# A nanobody against a putative pre-16S rRNA nuclease

The starting design is a 115-residue nanobody set against the putative pre-16S rRNA nuclease of a Marinimicrobia bacterium. All structures and outcomes here are model predictions, untested by experiment.

Target sequence: MSRILGVDYGERRIGLALSDPFGIIAKPLTVIDRKKTPDYLSAILETAKEKDVNKIVVGVPFTLKGEHSKQTDIVKNFIDELFTLGKIQIIPIDERLSSVAAERSLQLQGVKTGHEKGRVDETAAAIILQEYLDSQS

Starting nanobody: QVQLVESGGALVQPGGSLRLSCAASGFTLRFQVMRWYRQAPGKEREWVAGMFPADGETSYEDSVKGRFTISRDDARNTVYLQMNSLKPEDTAVYYCNVETLRNYWGQGTQVTVSS

The predicted pose of the binder on its target:
């Protein structure tokens, strides 16, 4: 059974989450620090191959008026590059849902350190992915 | 195949009301920003309203604030534009829009406000 990868793309860190083989539960997987891993596209695709991923869900900062913000364009370009290299189906969804829910979850747990910032990114990826998985049932 | 189909456009008198519908297929609108635009004859298409998913923030072009309301029904995969206190300057073809990796548009529905 194939898995689905969730991605929370950021300028410094990229959060990853992974579904179970039946597509029911999303769990945080890891965070890629782009300073430590400049070839992050390859790192994501190697993870996808290792985990038998056949679909990638990516949060995108869409706007209410449809104007292209710099940040929207950066994430769309990331998606284009990732698809060109990996040829894995990518589903873009609005990131606003995942960021708000992730911050609320971590604030309730009282998480406050720099290690804890990494937890926000991969938690956001898991929330994006979980929302997608729930819509498929 | 992503498809958007607008309906509900009609001829109405000034002060009247209409509700436009946009039925979506080929994607689940639940996670997407949905928008309404309009294009009057000889003019550029202009943004009218937008809505983030999950009962998120809405926003409106200044001339329609207080008169138009965007809403959605995720179970029916449909977005709406409630238009009240219509004016002759609201006459246009109305389009709904969703953006994923590219922008998708419906064919439009004509709204005419005339005495």

Numbering runs sequentially along each chain, without an antibody scheme. The binder's R35, Y37 and W47 hydrogen-bond to the backbone of the target loop F62–G66. CDR1 lies along the target strand I91–D94 and reaches the helix bearing E131 and S135. CDR2 covers the target's L64, R96 and L97, while CDR3 meets K76 and I79.

Each candidate is built on, and compared with, the best design so far, called the parent. Replaced residues always belong to the binder, and their contact partners to the target.

## Around the F62–G66 loop

The first candidate is R35Q/G50L/F52Y. R35 hydrogen-bonds to the backbone of T63 and L64, G50 grazes L64, and F52 rests against L64 and R96. It seems from the model that this variant binds far less strongly than the parent. No reliable pose emerges. Glutamine may be too short to reach the loop, or leucine too large for the glycine's space.

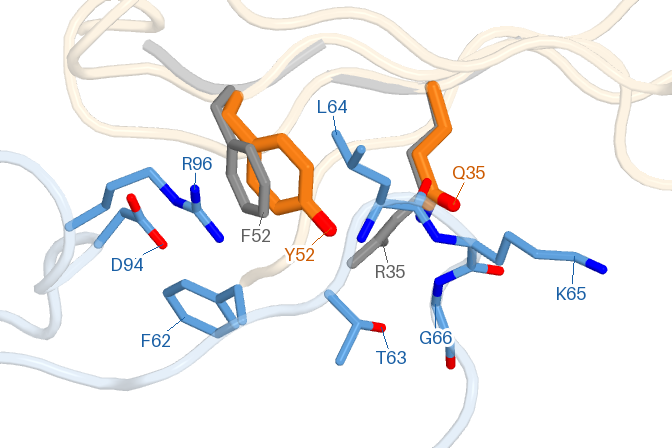
R35Q and F52Y laid onto the parent's pose near target F62–G66, D94 and R96, with old side chains gray, new ones orange and target residues blue. Only one of the repeated predictions is pictured each time, with dashes for its possible hydrogen bonds; the text goes by what most predictions agree on, which may be fewer bonds.

G50Q/E57W alters the same glycine and removes the glutamate that pairs with R96. With these replacements, the complex is predicted to form far less readily. The binder cannot be placed with confidence, and crowding at position 50 or the missing charge could be responsible.

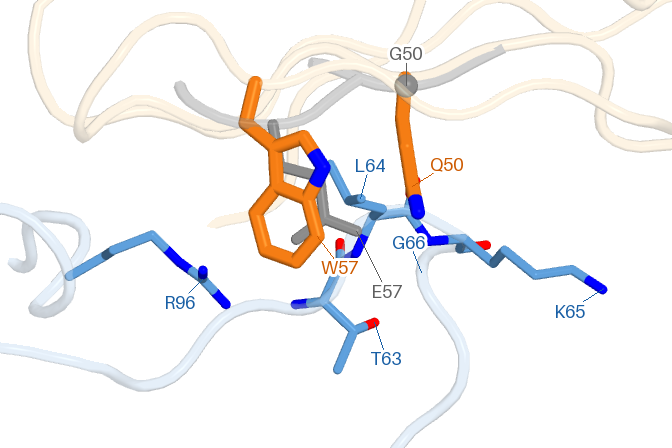
E57W and G50Q laid onto the parent's pose near target T63–G66 and R96.

In T58M/E99K, the original threonine only brushes L64, while E99 lies against F62 and forms a salt bridge with K76. Predicted binding is severely impaired, and the pose is uncertain. A lysine facing K76 would turn attraction into repulsion, although the methionine may contribute.

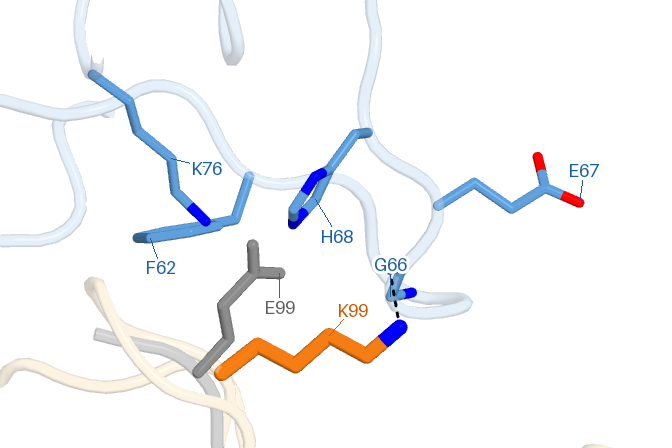
E99K with target F62, G66–H68 and K76.

F31P/F52Y changes two aromatics. F31 touches I93, L97, E131, Y132 and S135 and shares a backbone hydrogen bond with D94; F52 meets L64 and R96. This variant appears to bind more strongly in the model and becomes the parent. P31 touches only I93 and S135, but Y52 adds contact with D94 and a hydrogen bond to the F62 backbone, and the binder's T100 reaches P92. The new hydroxyl or a stiffer CDR1 may outweigh the lost surface.

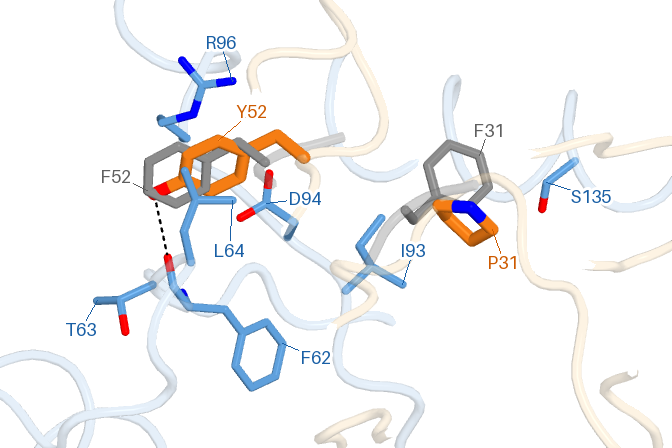
F31P and F52Y with target F62–L64, I93, D94, R96 and S135.

R35Y/T58W/L101V replaces the arginine bonded to the loop, the threonine near L64 and a leucine touching P92. The complex is expected to form far less readily, and no dependable pose is found. Tyrosine probably cannot reproduce arginine's hydrogen bonds, but its effect is not separable from the others.

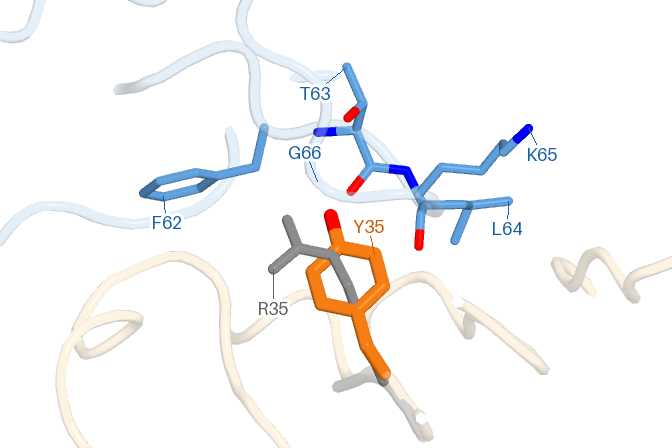
R35Y laid onto the parent's pose near target F62–G66.

G50K/Y52F/L101P alters the glycine beside L64, the tyrosine bonded to F62 and the leucine on P92. Computed binding is greatly impaired, with no settled placement. The starting design accommodates F52, so suspicion falls more on a crowded position 50 or a proline distorting CDR3.

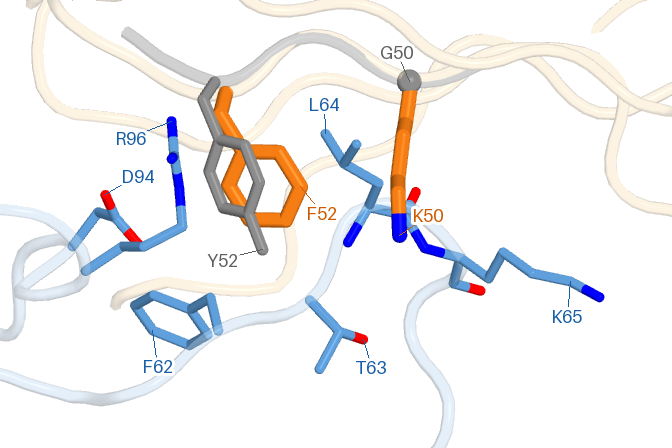
Y52F and G50K laid onto the parent's pose near target F62–K65, D94 and R96.

In V33L/S59E, the original valine nestles against F62, L64 and D94, and the serine touches L64. The model suggests that this variant binds less strongly than the parent. Both new residues keep the same partners, so the contacts do not explain the decline.

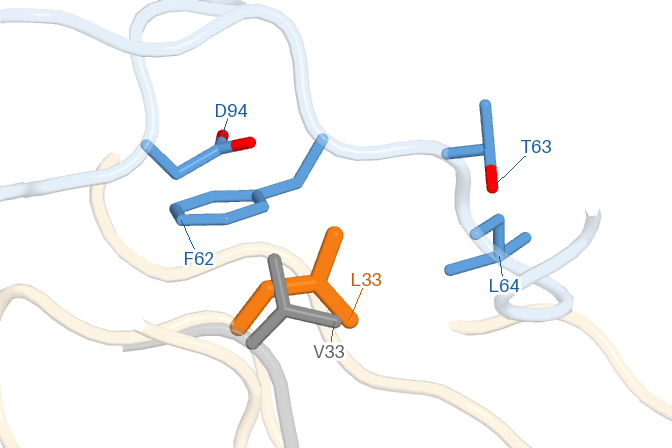
V33L with target F62–L64 and D94.

## The I91–D94 strand and its surroundings

L29I/Q32Y changes a leucine with no lasting target contact and a glutamine that hydrogen-bonds to the P92 backbone. The complex is predicted to form more readily, and both replacements are carried forward. Y32 keeps the hydrogen bond and lays its ring against P92 and I93, while I29 makes no steady contact. The added nonpolar packing plausibly offsets the loss of the E57–R96 salt bridge and the T100–P92 contact, though I29 could help indirectly.

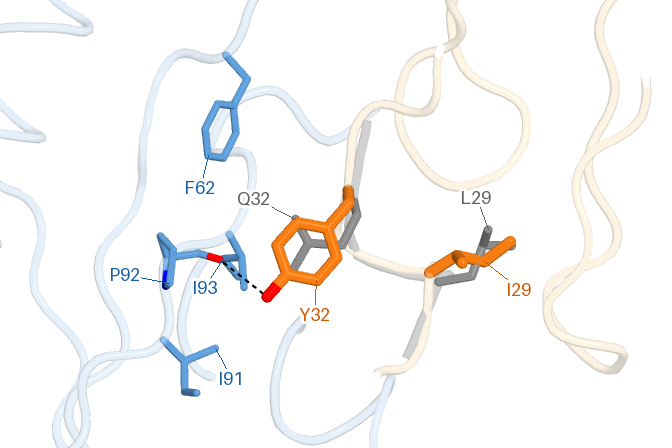
Q32Y and L29I with target F62 and I91–I93.

R30H/E99D alters two charged residues. R30 pairs with E131, hydrogen-bonds to the D134 backbone and touches S135; E99 meets F62 and K76. Predicted binding is sharply impaired. D99 keeps its partners, salt bridge included, and the binder's L101 gains I79, but H30 touches only L97. Histidine, shorter and mostly neutral, is the likelier cause because it abandons the helix.

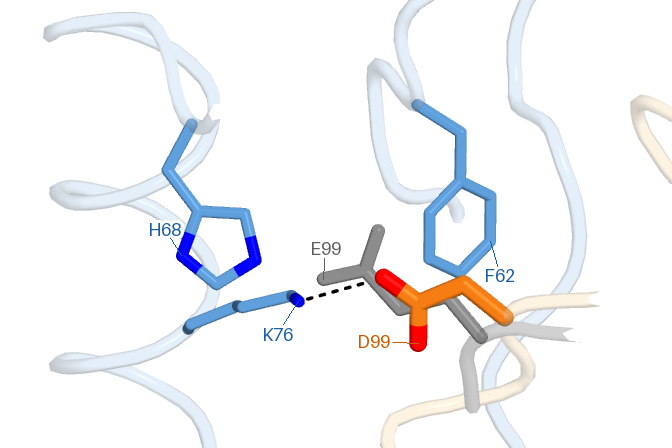
E99D with target F62, H68 and K76.

Y32R/V33I replaces the ring on P92 and I93 and the valine against F62, L64 and D94. This variant seems, by prediction, to bind less strongly. R32 retains the hydrogen bond to P92 without the packing, and I33 adds T63. The binder's P31 loses the backbone hydrogen bond it makes to D94 in this parent, and P53 also leaves D94. As with leucine, extra bulk at position 33 may disturb the fit.

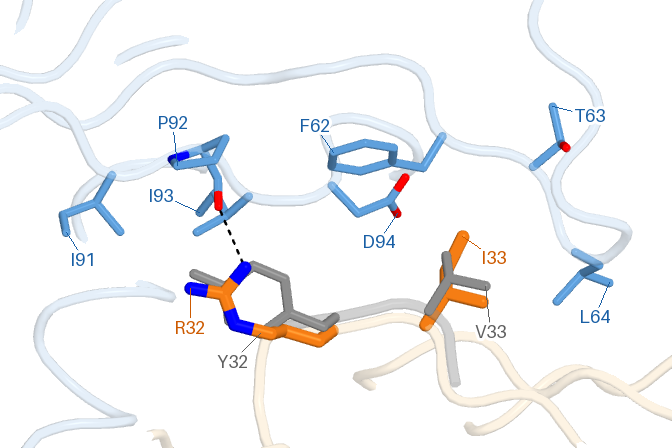
V33I and Y32R with target F62–L64 and I91–D94.

Y32F/T100Y removes the hydroxyl from the tyrosine bonded to P92 and enlarges a threonine that skims F62, K76 and P92. The modelled complex forms far less readily. F32 holds only I93, Y100 touches I91, and the binder's R35 loses contact with K65. The missing hydrogen bond may matter, or the new ring at position 100 may displace the binder.

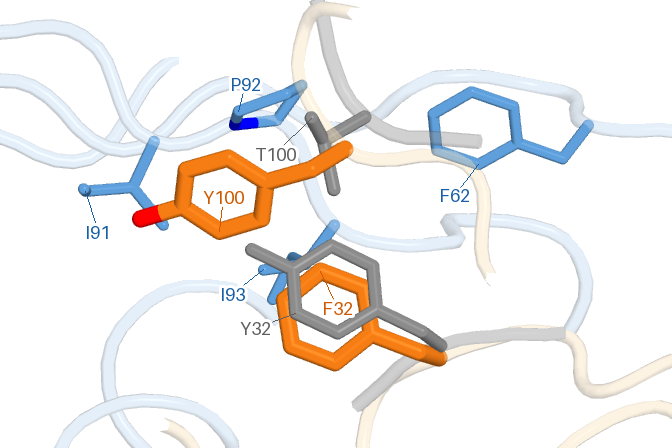
Y32F and T100Y with target F62 and I91–I93.

## The loop and the flanking helices

R35Q/G50V/T58W changes the arginine bonded to T63 and L64, along with two residues that lie just within reach of L64. Expected binding is heavily impaired, and the model finds no convincing arrangement. Lost hydrogen bonds and added bulk beside the loop are again plausible causes.

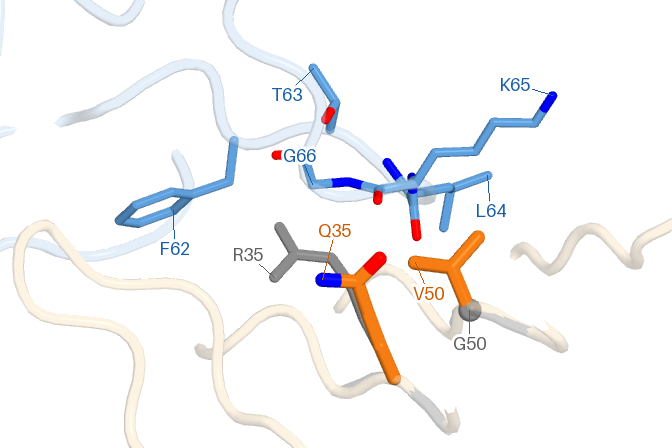
R35Q and G50V laid onto the parent's pose near target F62–G66.

In P31H/Y32A/Y52V, the original proline meets I93, D94 and S135, Y32 holds P92 and I93, and Y52 covers L64 and R96. The prediction is that this variant binds far less strongly. H31 adds hydrogen bonds to S135 and the E131 backbone, and V52 keeps its partners, but A32 has no steady contact. The new bonds apparently cannot make up for removing two aromatic rings.

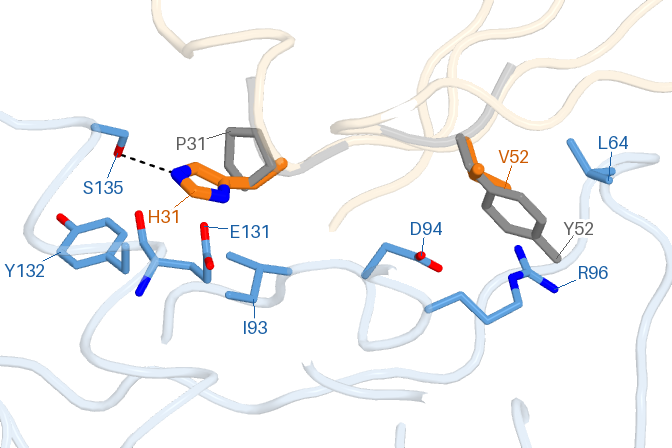
P31H and Y52V with target L64, I93, D94, R96, E131, Y132 and S135.

P31F/Y52F/L101Y restores both starting phenylalanines, at positions touching I93 and S135 and L64 and R96 respectively, and replaces the leucine on P92. The complex is computed to form less readily. F31 regains E131 and Y132, F52 keeps its partners, and the E57–R96 salt bridge returns. Y101 trades P92 for contact with I79 and hydrogen bonds to K76 and D80. These largely favorable contacts leave the result unexplained.

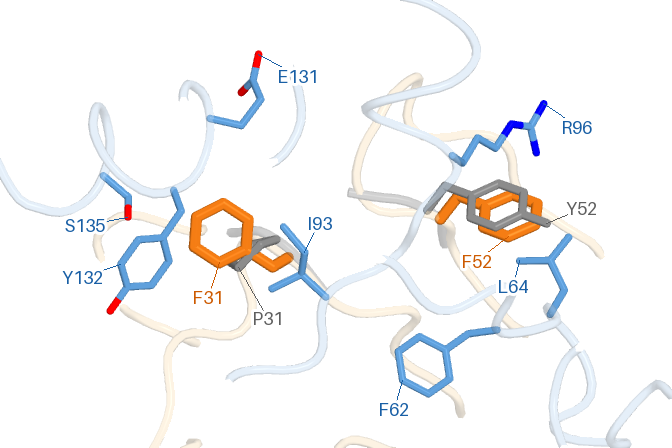
P31F and Y52F with target F62, L64, I93, R96, E131, Y132 and S135.

R30S/R35K replaces the arginine paired with E131 and the one bonded to the loop backbone. Modelled binding is drastically impaired, leaving no trustworthy pose. Serine cannot form the salt bridge, and lysine, though positive, lacks arginine's broad array of hydrogen-bond donors. Either loss could account for the result.

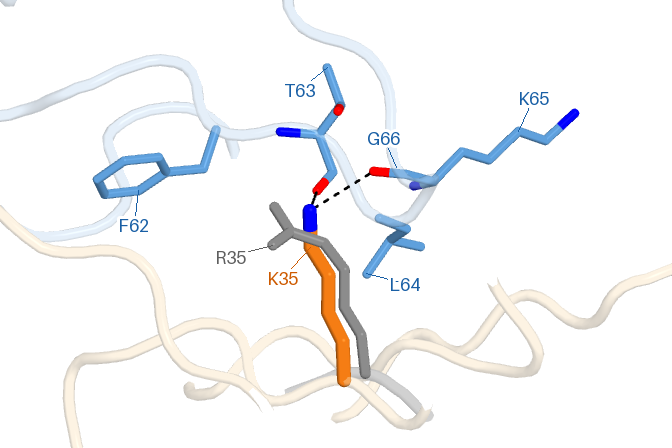
R35K with target F62–G66.

P31L/G56L/L101M alters the proline against I93 and S135, a glycine with no persistent target contact, and the leucine on P92. It seems from the model that this variant binds more strongly, and it becomes the parent. L31 adds E131 and Y132 while keeping the backbone bond to D94, M101 spans K76, I79 and P92, and the binder's T100 gains a backbone hydrogen bond to K76. L56 makes no steady contact. Flexible nonpolar side chains at 31 and 101 may fit these surfaces better than rings do, though neither is tested alone.

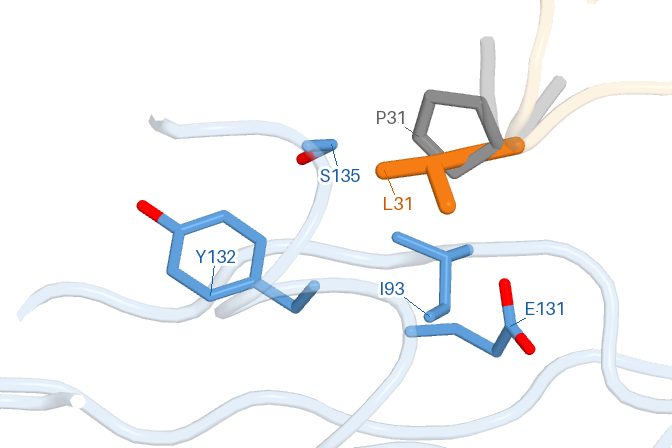
P31L with target I93, E131, Y132 and S135.

## What the target asks of a binder

This last candidate is the best overall. It differs from the start by L29I/F31L/Q32Y/F52Y/G56L/L101M, has a confidently modelled interface and is predicted to bind far better.

Final nanobody: QVQLVESGGALVQPGGSLRLSCAASGFTIRLYVMRWYRQAPGKEREWVAGMYPADLETSYEDSVKGRFTISRDDARNTVYLQMNSLKPEDTAVYYCNVETMRNYWGQGTQVTVSS

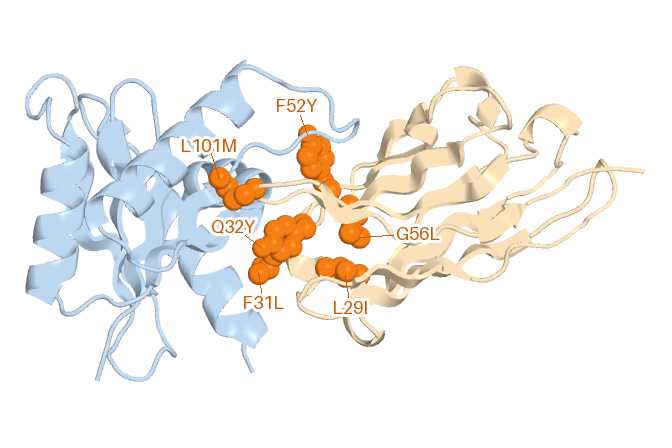
The final complex, with the target pale blue, the binder pale orange and side chains that differ from the start as orange spheres.

Because replacements come in groups, the preference at each position is an inference. The predictions favor keeping the binder's R35, Y37 and W47 as hydrogen-bond partners for the target's F62–G66 loop. They also favor complementary charges: R30 opposite the target's E131, an acid at 99 opposite K76, and D55 and E57 near R96.

Along the target's strand and helices, the models prefer tyrosine at binder position 32, which both covers P92 and I93 and bonds to the backbone. Leucine at 31 suits the surface from I93 to Y132, methionine at 101 suits I79 and P92, and tyrosine at 52 suits L64 and R96.

The predictions argue against enlarging the binder's G50, V33 or T58 beside the target's L64, putting a positive charge at 99, or giving up either arginine at 30 and 35. Extra hydrogen bonds at the edge of the interface do not by themselves promise better predicted binding.